Side-chain swaps in a nanobody against the MqsA antitoxin

A binder for this site on a bacterial MqsA family antitoxin, part of a type II toxin-antitoxin system, faced a problem of mixed chemistry. Aromatic and aliphatic side chains lay close to acids and bases, across helices, strands and loops. Covering the oily groups could release ordered water, but burying a charge without a partner could cancel the gain.

The target sequence was: MKCVICGGKLQNQKVTFVYDHDNEYFLVENVPAEVCAQCGEKTYNPEVTDRLMHLFRKKLRPEKTVEVPVFDFNNQALV

The starting nanobody was: DVQLVESGGGLVQPGGSLRLSCAASESLIFFFYMAWYRQGPGEQRELVAVISTSSSTKYADSVKGRFTISRDNAKNMVYLLMSNLRPEDTAVYYCNRYGSGPWGQGTQVTVSS

The predicted pose of the binder on its target:
């Protein structure tokens, strides 16, 4: 199988899907994907995309949460 | 399933521009590669442009440098900006998830002097 964007070889991998929607961020671990070895583009089959859409439309309860450090660009200490 | 509606076609002179729109009503396009296809009179449907989930793009050689595909995931919209239009760009244009059917009605683009 070849990447539609760059023509590189697709490889089956499990990836962490990151969803950024309306100031909410969700991680979905162990998502099956085909990943282009050349450009890194990820492709998901329809079954996987249906499950991801179901999770986000229903706002299912997460199995765990993680802490993410947040910085303000206006903080002068960052210079 | 995703319901997609194409719009923005019309009659335009050679060298003109049009912007096609593709609206999704039921689901987030964020998860899909999106594409524009076209079918001219008596021709097979052909891929015009594709945009990945990370907004990387690929174009048919016949439209490179003249057409631009874009997406607005927040509005569930995909666009095709067509510039420097030629008579051979005359076709019905369809929006869909890349590699998917079924097809909508499309939007007619006619380039004629």
């Amino acid at each position: 199988m070849k990447c539609v964007i760059c023509g590189g070889k697709l490889q089956n991998q499990k990836v962490t899907f990151v969803y950024d929607h309306d100031n909410e961020y969700f991680l979905v671990e162990n998502v099956p994907a085909e990943v282009c070895a050349q450009c890194g583009e990820k492709t998901y089959n329809p079954e996987v995309t249906d499950r991801l859409m179901h999770l986000f439309r229903k706002k299912l309860r997460p199995e765990k949460t993680v802490e993410v450090p947040v910085f303000d660009f206006n903080n002068q200490a960052l210079v | 399933d995703v319901q997609l509606v194409e719009s923005g076609g019309g009659l335009v002179q050679p060298g003109g521009s049009l912007r096609l729109s593709c609206a999704a009503s039921e689901s987030l396009i964020f998860f899909f590669y999106m594409a524009w296809y076209r079918q001219g009179p008596g021709e097979q449907r052909e891929l015009v442009a594709v945009i990945s989930t990370s907004s990387s793009t690929k174009y048919a050689d016949s439209v490179k440098g003249r057409f631009t595909i874009s997406r607005d995931n927040a509005k569930n919209m995909v666009y095709l900006l067509m510039s420097n239009l030629r008579p051979e760009d005359t076709a019905v244009y369809y929006c869909n998830r890349y590699g998917s059917g079924p097809w909508g009605q499309g939007t007619q683009v006619t380039v004629s002097s």

All structures and binding effects described here came from computation, and none was measured. Residues are numbered sequentially along each chain, without an antibody numbering scheme. Every swap was made in the binder, and each variant was built on and compared with the template, meaning the best design up to that point.

1. The predicted effect of tryptophan in place of Phe30, together with leucine in place of Lys58, was negative. In the template, Phe30 in CDR1 rested against the target's Phe17 and Tyr19, while Lys58 in CDR2 lay along the target's Ile5. The variant could not be placed reliably, so neither swap could be singled out, and both were dropped.

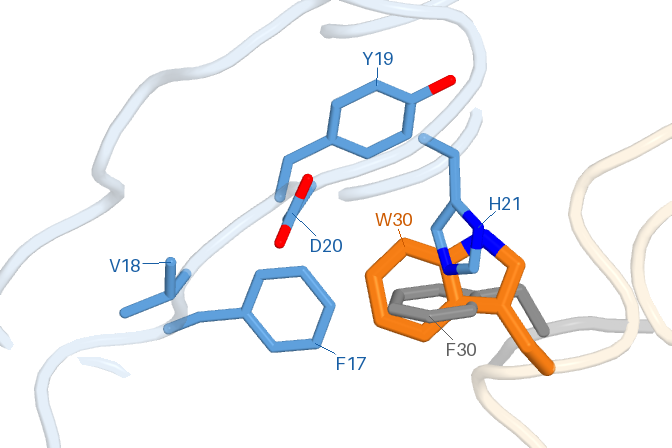
Tryptophan in place of Phe30 near the target's Phe17 and Tyr19, with the old side chain gray, the new one orange and target residues blue, as in all close-ups. Dashes in these pictures mark polar contacts in a single prediction; a bond that most other predictions lack is treated as absent in the text.

2. The model said arginine in place of Ser56 left binding about the same. This CDR2 serine had touched the target's Ile5 and hydrogen-bonded to its Glu41. Arginine formed a salt bridge with that glutamate and also reached the target's Cys39. However, the binder shifted, and CDR1 gained some contacts while losing others. The changes may have cancelled, and the template kept serine.

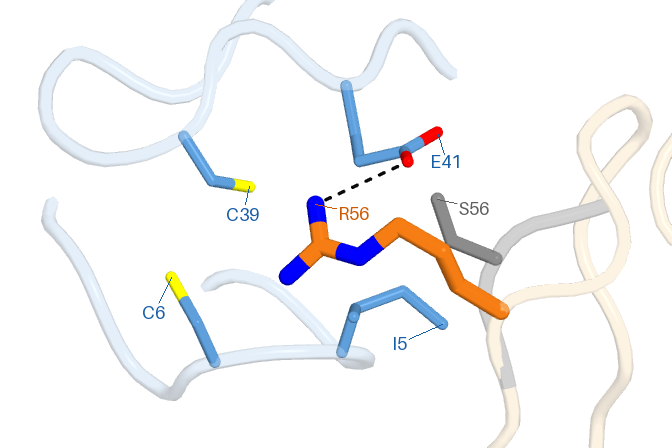
Arginine in place of Ser56, with the target's Ile5, Cys39 and Glu41.

3. With serine in place of Tyr33, the interface was expected to become weaker. This CDR1 tyrosine had covered the target's Val4, Ile5 and Lys42 and hydrogen-bonded to the Lys42 backbone. No dependable binding geometry emerged for the variant. Serine was probably too short and polar to cover the patch, and it was not kept.

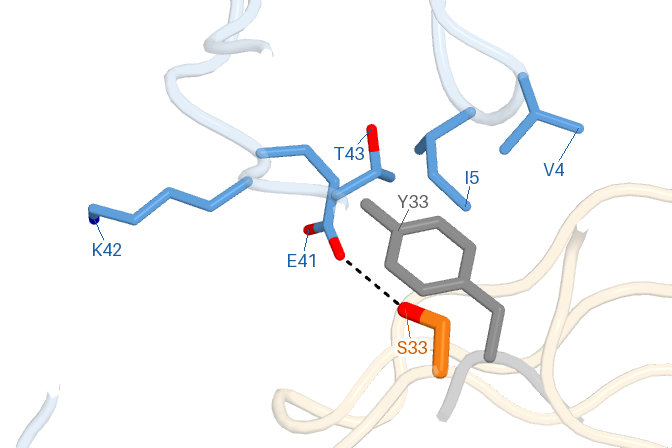
Serine in place of Tyr33, with the target's Val4, Ile5 and Lys42.

4. The computed effect of leucine in place of Phe31 was positive. The CDR1 phenylalanine had lain among the target's Phe17, Thr49, Leu52, Met53 and Phe56, and leucine retained only Phe17, Leu52 and Met53. Elsewhere, the binder's Leu28 reached the target's Arg57, and its Tyr33 reached the target's Thr43. A smaller hydrophobic side chain may have let its neighbors settle closer. This variant became the template.

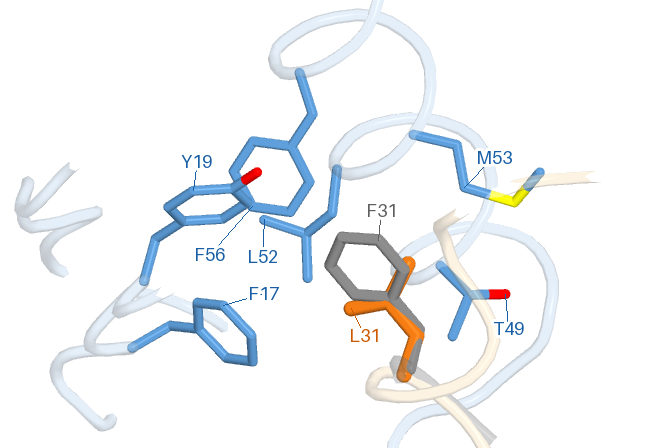
Leucine in place of Phe31, with the target's Phe17, Leu52, Met53 and Phe56.

5. The model said aspartate in place of Tyr33 greatly weakened the interface. The ring's contacts with the target's Val4, Ile5, Lys42 and Thr43 gave way to an uncertain placement. A carboxylate is costly to pull out of water, and this one would probably have faced oily side chains with the target's acidic Glu41 nearby. Tyrosine stayed.

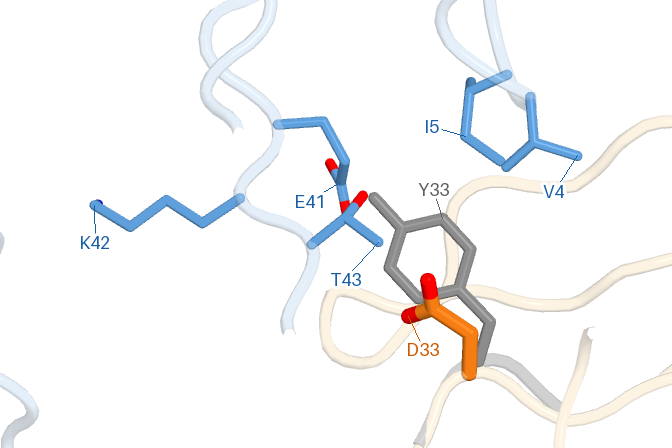
Aspartate in place of Tyr33, with the target's Val4, Ile5, Glu41 and Lys42.

6. With tyrosine in place of Phe30 and valine in place of Tyr98, the interface was expected to become much weaker. Phe30 had met the target's Phe17, Tyr19 and Phe56, and Tyr98 in CDR3 had met the target's Val4. The model found no convincing arrangement for the variant. Either the added hydroxyl at 30 or the lost ring at 98 could have been responsible, and both swaps were discarded.

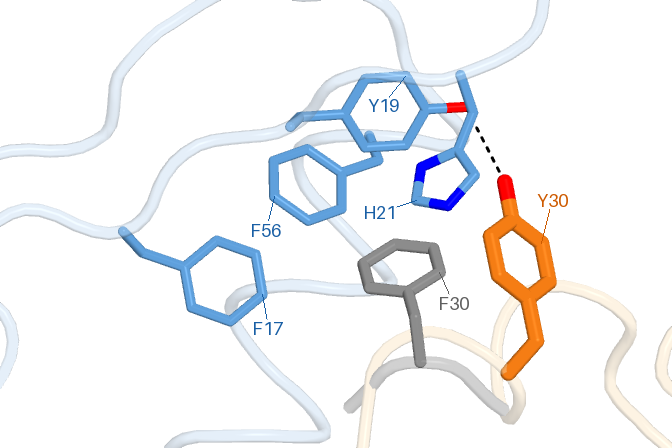
Tyrosine in place of Phe30, with the target's Phe17, Tyr19 and Phe56.

7. The predicted effect of tyrosine in place of Leu28, with asparagine in place of Tyr33, was negative. Leu28 in CDR1 had leaned on the target's Met53, Phe56 and Arg57, whereas tyrosine met the target's Tyr19 and Phe56. Asparagine only grazed the patch Tyr33 had covered and lacked its hydrogen bond. That fitted the earlier trouble with small polar residues at 33, though position 28 may have contributed. Neither swap was kept.

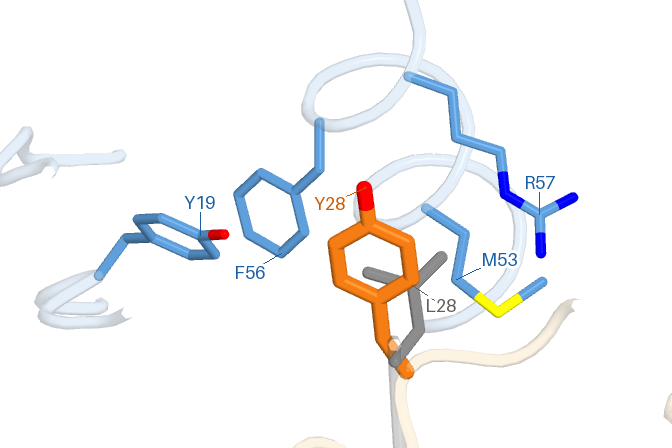
Tyrosine in place of Leu28, with the target's Tyr19, Met53, Phe56 and Arg57.

8. The model said tyrosine in place of Val50 weakened the interface severely. This CDR2 valine had only brushed the target's Val4 and Ile5, and the variant had no trustworthy placement. A light contact need not mean spare room, and the ring may have crowded the target or neighboring binder residues. Valine remained.

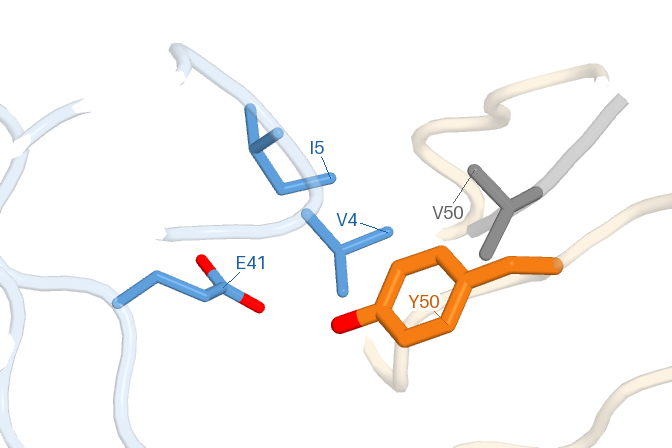
Tyrosine in place of Val50, with the target's Val4 and Ile5.

9. With serine in place of Thr53, the interface was expected to become weaker. This CDR2 threonine had scarcely reached the target's Lys42, and serine made no lasting contact. The binder nevertheless shifted, taking its Phe30 off the target's aromatic cluster while its Leu31 and Phe32 gained contacts there. Local contacts did not explain the loss, though the missing methyl group might have helped shape the loop. Threonine was retained.

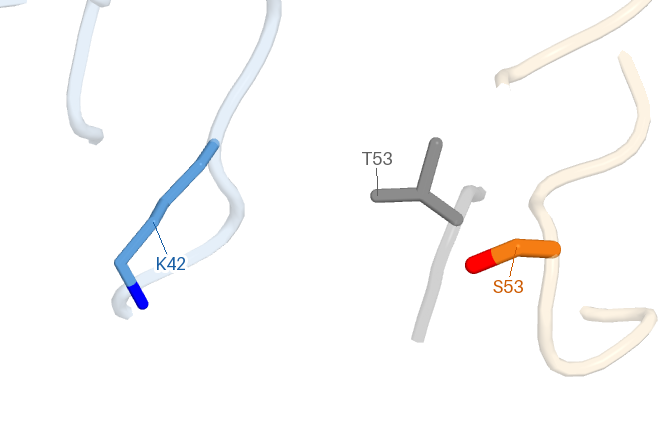
Serine in place of Thr53, with the target's Lys42.

10. The computed effect of serine in place of Phe30 was negative. The ring had sat against the target's Phe17, Tyr19 and Phe56, while serine merely skimmed Phe17. The binder's Leu28 also left the target's Arg57. A new hydrogen bond from the backbone of the binder's Ala74 to the target's His21 apparently could not repay the lost hydrophobic cover, and the template stood.

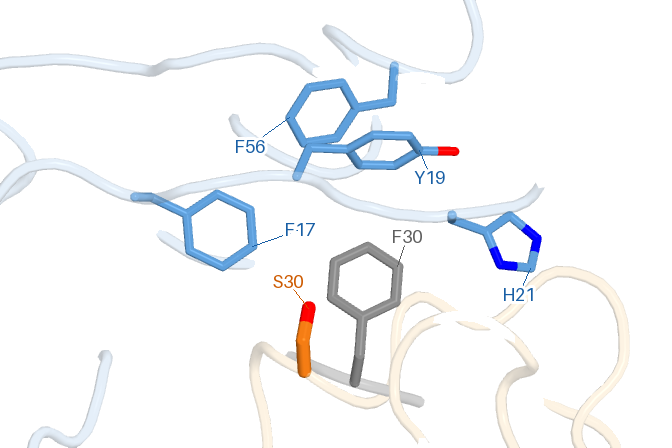
Serine in place of Phe30, with the target's Phe17, Tyr19, His21 and Phe56.

11. The model said phenylalanine in place of Ser52 made the interface far weaker. This CDR2 serine had fitted against the target's Ile5 and hydrogen-bonded to its Glu41. Phenylalanine could not supply that bond and was probably too bulky for the space. The variant's position on the target was uncertain, and the swap was dropped.

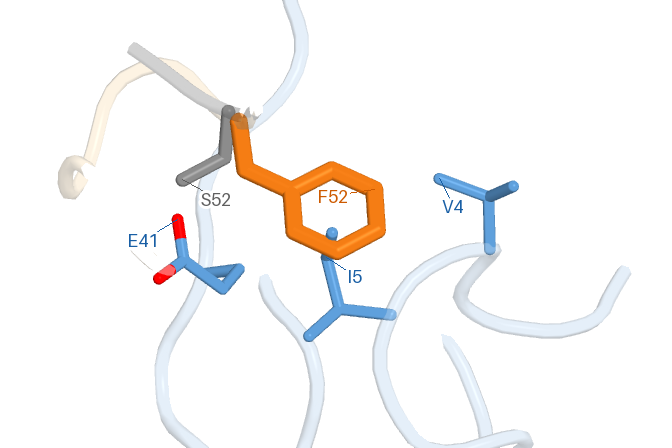
Phenylalanine in place of Ser52, laid onto the template's pose, with the target's Ile5 and Glu41.

12. With leucine in place of Tyr33, the interface was expected to become stronger. Leucine gave up the target's Val4 and Lys42, including the backbone hydrogen bond, and nestled against its Ile5, Glu41 and Thr43. The binder shifted so that its Phe30 left the aromatic cluster, its Leu28 and Leu31 reached the target's Tyr19, and its Phe32 reached the target's Phe17. Set beside serine, aspartate and asparagine, this suggested that position 33 needed hydrophobic bulk more than a hydrogen bond. The variant became the template.

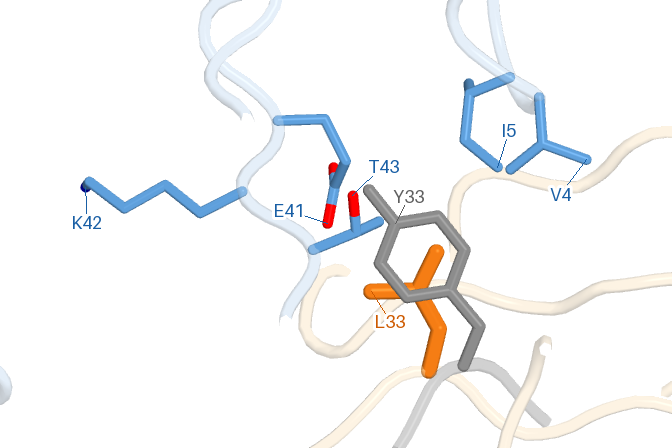
Leucine in place of Tyr33, with the target's Ile5, Glu41, Lys42 and Thr43.

13. The predicted effect of arginine in place of Ser56, on this template, was negative. Serine now only grazed the target's Ile5. Arginine touched the target's Ile5 and Cys39 and again formed a salt bridge with its Glu41, so the contacts did not account for the decline. In neither template had this bridge brought a gain, perhaps because restraining and desolvating a long charged side chain carries a cost. Serine stayed.

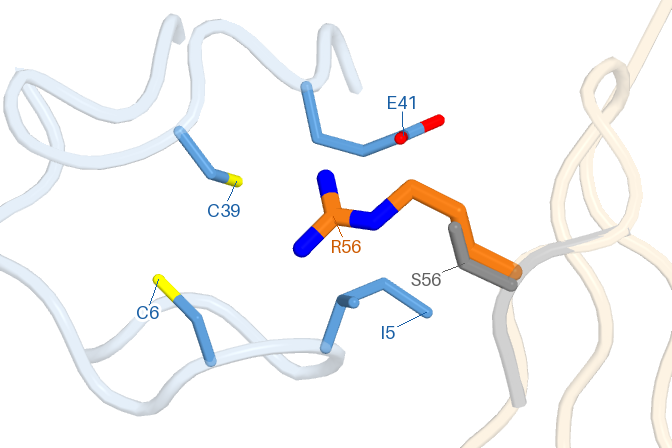
Arginine in place of Ser56, beside the target's Ile5, Cys39 and Glu41.

14. The model said methionine in place of Lys58, with valine in place of Tyr98, greatly weakened the interface. Methionine preserved lysine's contacts with the target's Val4 and Ile5. Valine kept the target's Val4 but fell short of its Thr43, which tyrosine had reached. The binder's Leu33 also lost that threonine, and its Leu31 lost the target's Phe17. The shortened side chain at 98 was the likelier cause, although it was not tested alone. The pair was discarded.

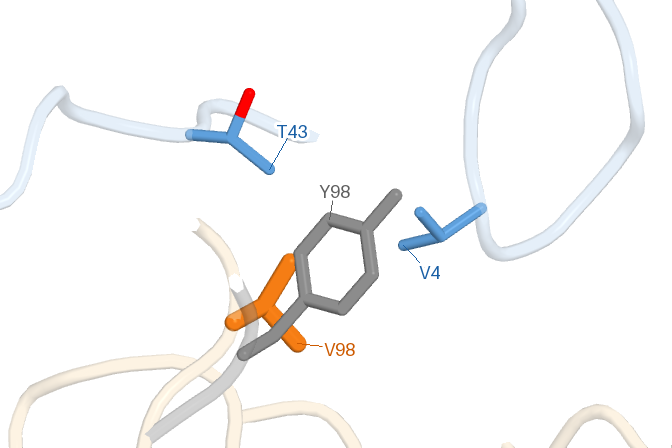
Valine in place of Tyr98, with the target's Val4 and Thr43.

15. With glutamine in place of Glu26, the interface was expected to become much weaker. This CDR1 glutamate had formed a salt bridge with the target's Arg57, which glutamine hardly reached. The binder's Leu28 lost that arginine too, and its Phe32 lost the target's Tyr44 and Leu52. Because glutamine is nearly the same shape but neutral, the result pointed to the charge as an anchor for the loop. Glutamate was kept.

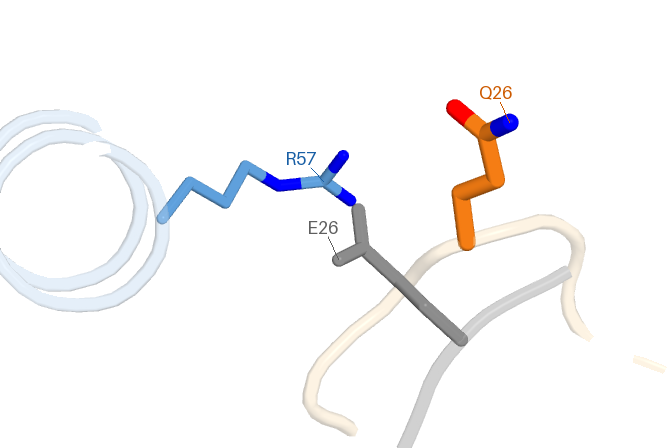
Glutamine in place of Glu26, with the target's Arg57.

16. The computed effect of methionine in place of Lys58, with glycine in place of Ser100, was positive. Methionine touched the target's Val4 but lost its Ile5, and glycine in CDR3 only brushed the target's Pro46, against which serine had rested. These thinner contacts did not explain the gain. Removing a charge beside an oily patch or freeing the CDR3 backbone might have helped, but neither swap was isolated. Both entered the template, which cast further suspicion on valine at 98 in variant 14.

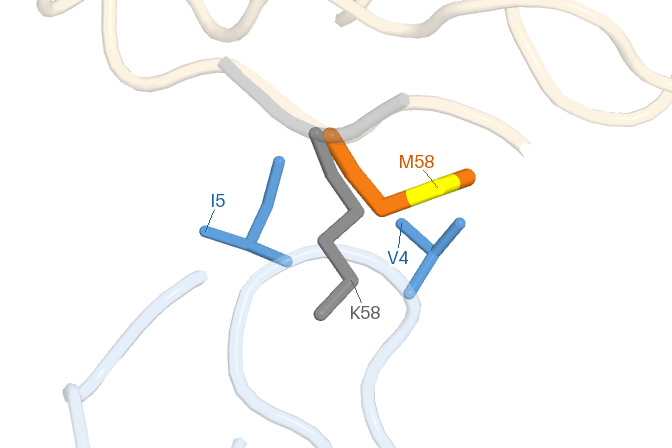
Methionine in place of Lys58, with the target's Val4 and Ile5.

17. The model said histidine in place of Leu31, with isoleucine in place of Thr53, weakened the interface. Leucine had contacted the target's Phe17, Tyr19 and Phe56, and the more polar histidine lost Phe56. Isoleucine made no stable contact where threonine had grazed the target's Glu41. The binder's Leu28 and Leu33 also lost partners, despite some gains elsewhere. Either swap could have unsettled the loops, and neither was kept.

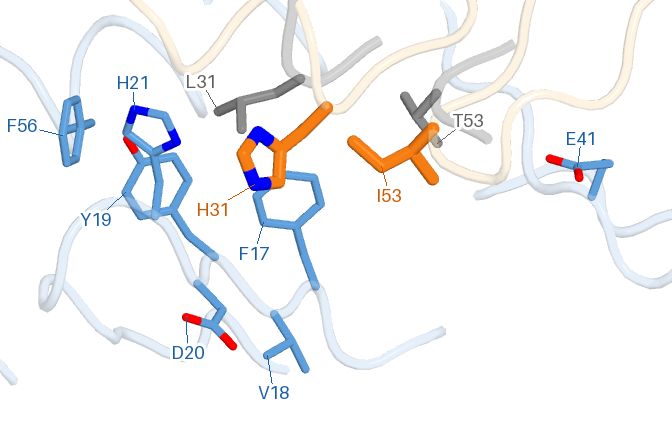
Histidine in place of Leu31 and isoleucine in place of Thr53, with the target's Phe17, Tyr19, Glu41 and Phe56.

18. With alanine in place of Leu31 and leucine in place of Tyr98, the interface was expected to become far weaker. Alanine stayed against the target's Phe17 and Tyr19 but missed its Phe56. Leucine at 98, like valine before it, kept the target's Val4 and missed its Thr43. New hydrogen bonds from the binder's Ser27 to the target's Tyr19 apparently did not compensate. Both swaps shortened reach, so the cause remained ambiguous, and the template was unchanged.

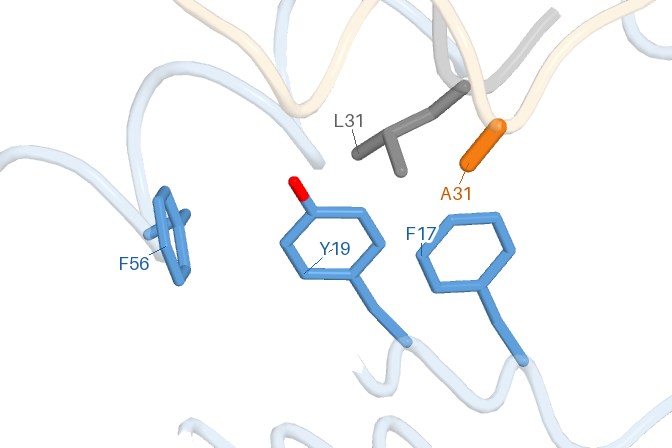
Alanine in place of Leu31, with the target's Phe17, Tyr19 and Phe56.

19. The predicted effect of isoleucine in place of Arg97 was negative. This CDR3 arginine had hydrogen-bonded to the target's Thr49 and formed a salt bridge with its Asp50. Isoleucine could do neither and only skimmed the target's Thr49 and Met53. This polar part of the helix seemed to call for a long, positively charged partner, and arginine remained.

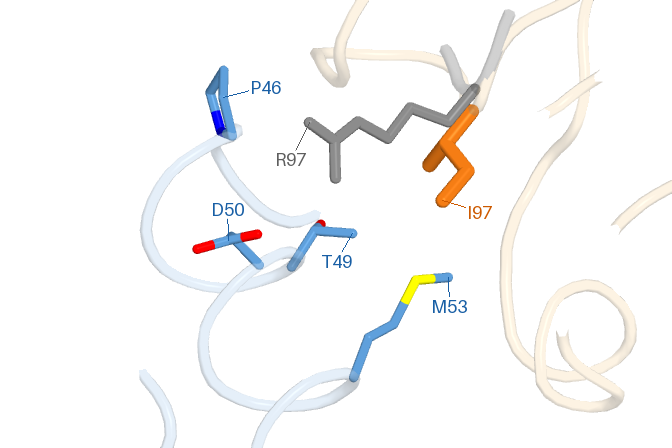
Isoleucine in place of Arg97, with the target's Thr49, Asp50 and Met53.

The best design overall was variant 16, carrying leucine at 31 and 33, methionine at 58 and glycine at 100. It was predicted to bind far better than the starting nanobody, although confidence in its modelled interface was only moderate.

Its sequence was: DVQLVESGGGLVQPGGSLRLSCAASESLIFLFLMAWYRQGPGEQRELVAVISTSSSTMYADSVKGRFTISRDNAKNMVYLLMSNLRPEDTAVYYCNRYGGGPWGQGTQVTVSS

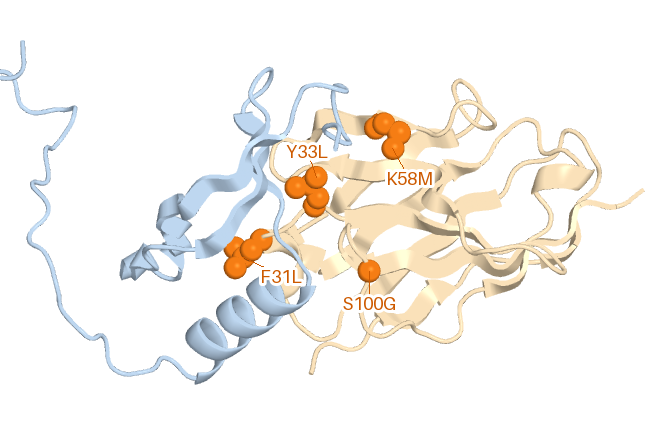
The final complex, with the target pale blue, the binder pale orange and the side chains that differ from the start as orange spheres.

The predictions favored a hydrophobic CDR1, with the binder's Leu28, Ile29, Leu31 and Phe32 spread over the target's Phe17, Tyr19, Leu52, Met53 and Phe56. Leucine was preferred to the original rings at 31 and 33. Around the target's Val4, Ile5 and Thr43, the favored binder residues were Leu33, a compact Val50, Met58 and the long-reaching Tyr98, though the evidence for 58 and 98 came only from paired swaps. Two charge pairs completed the interface: the binder's Glu26 with the target's Arg57, and the binder's Arg97 with the target's Asp50.

The predictions argued against neutralizing either charge, putting small polar or acidic residues at 33, introducing rings at 50 or 52, or trimming Thr53 to serine. Shortening 98 appeared only in variants that fared much worse. Arginine at 56 brought no computed benefit despite its salt bridge, so an added contact mattered less than how the whole binder sat on the target.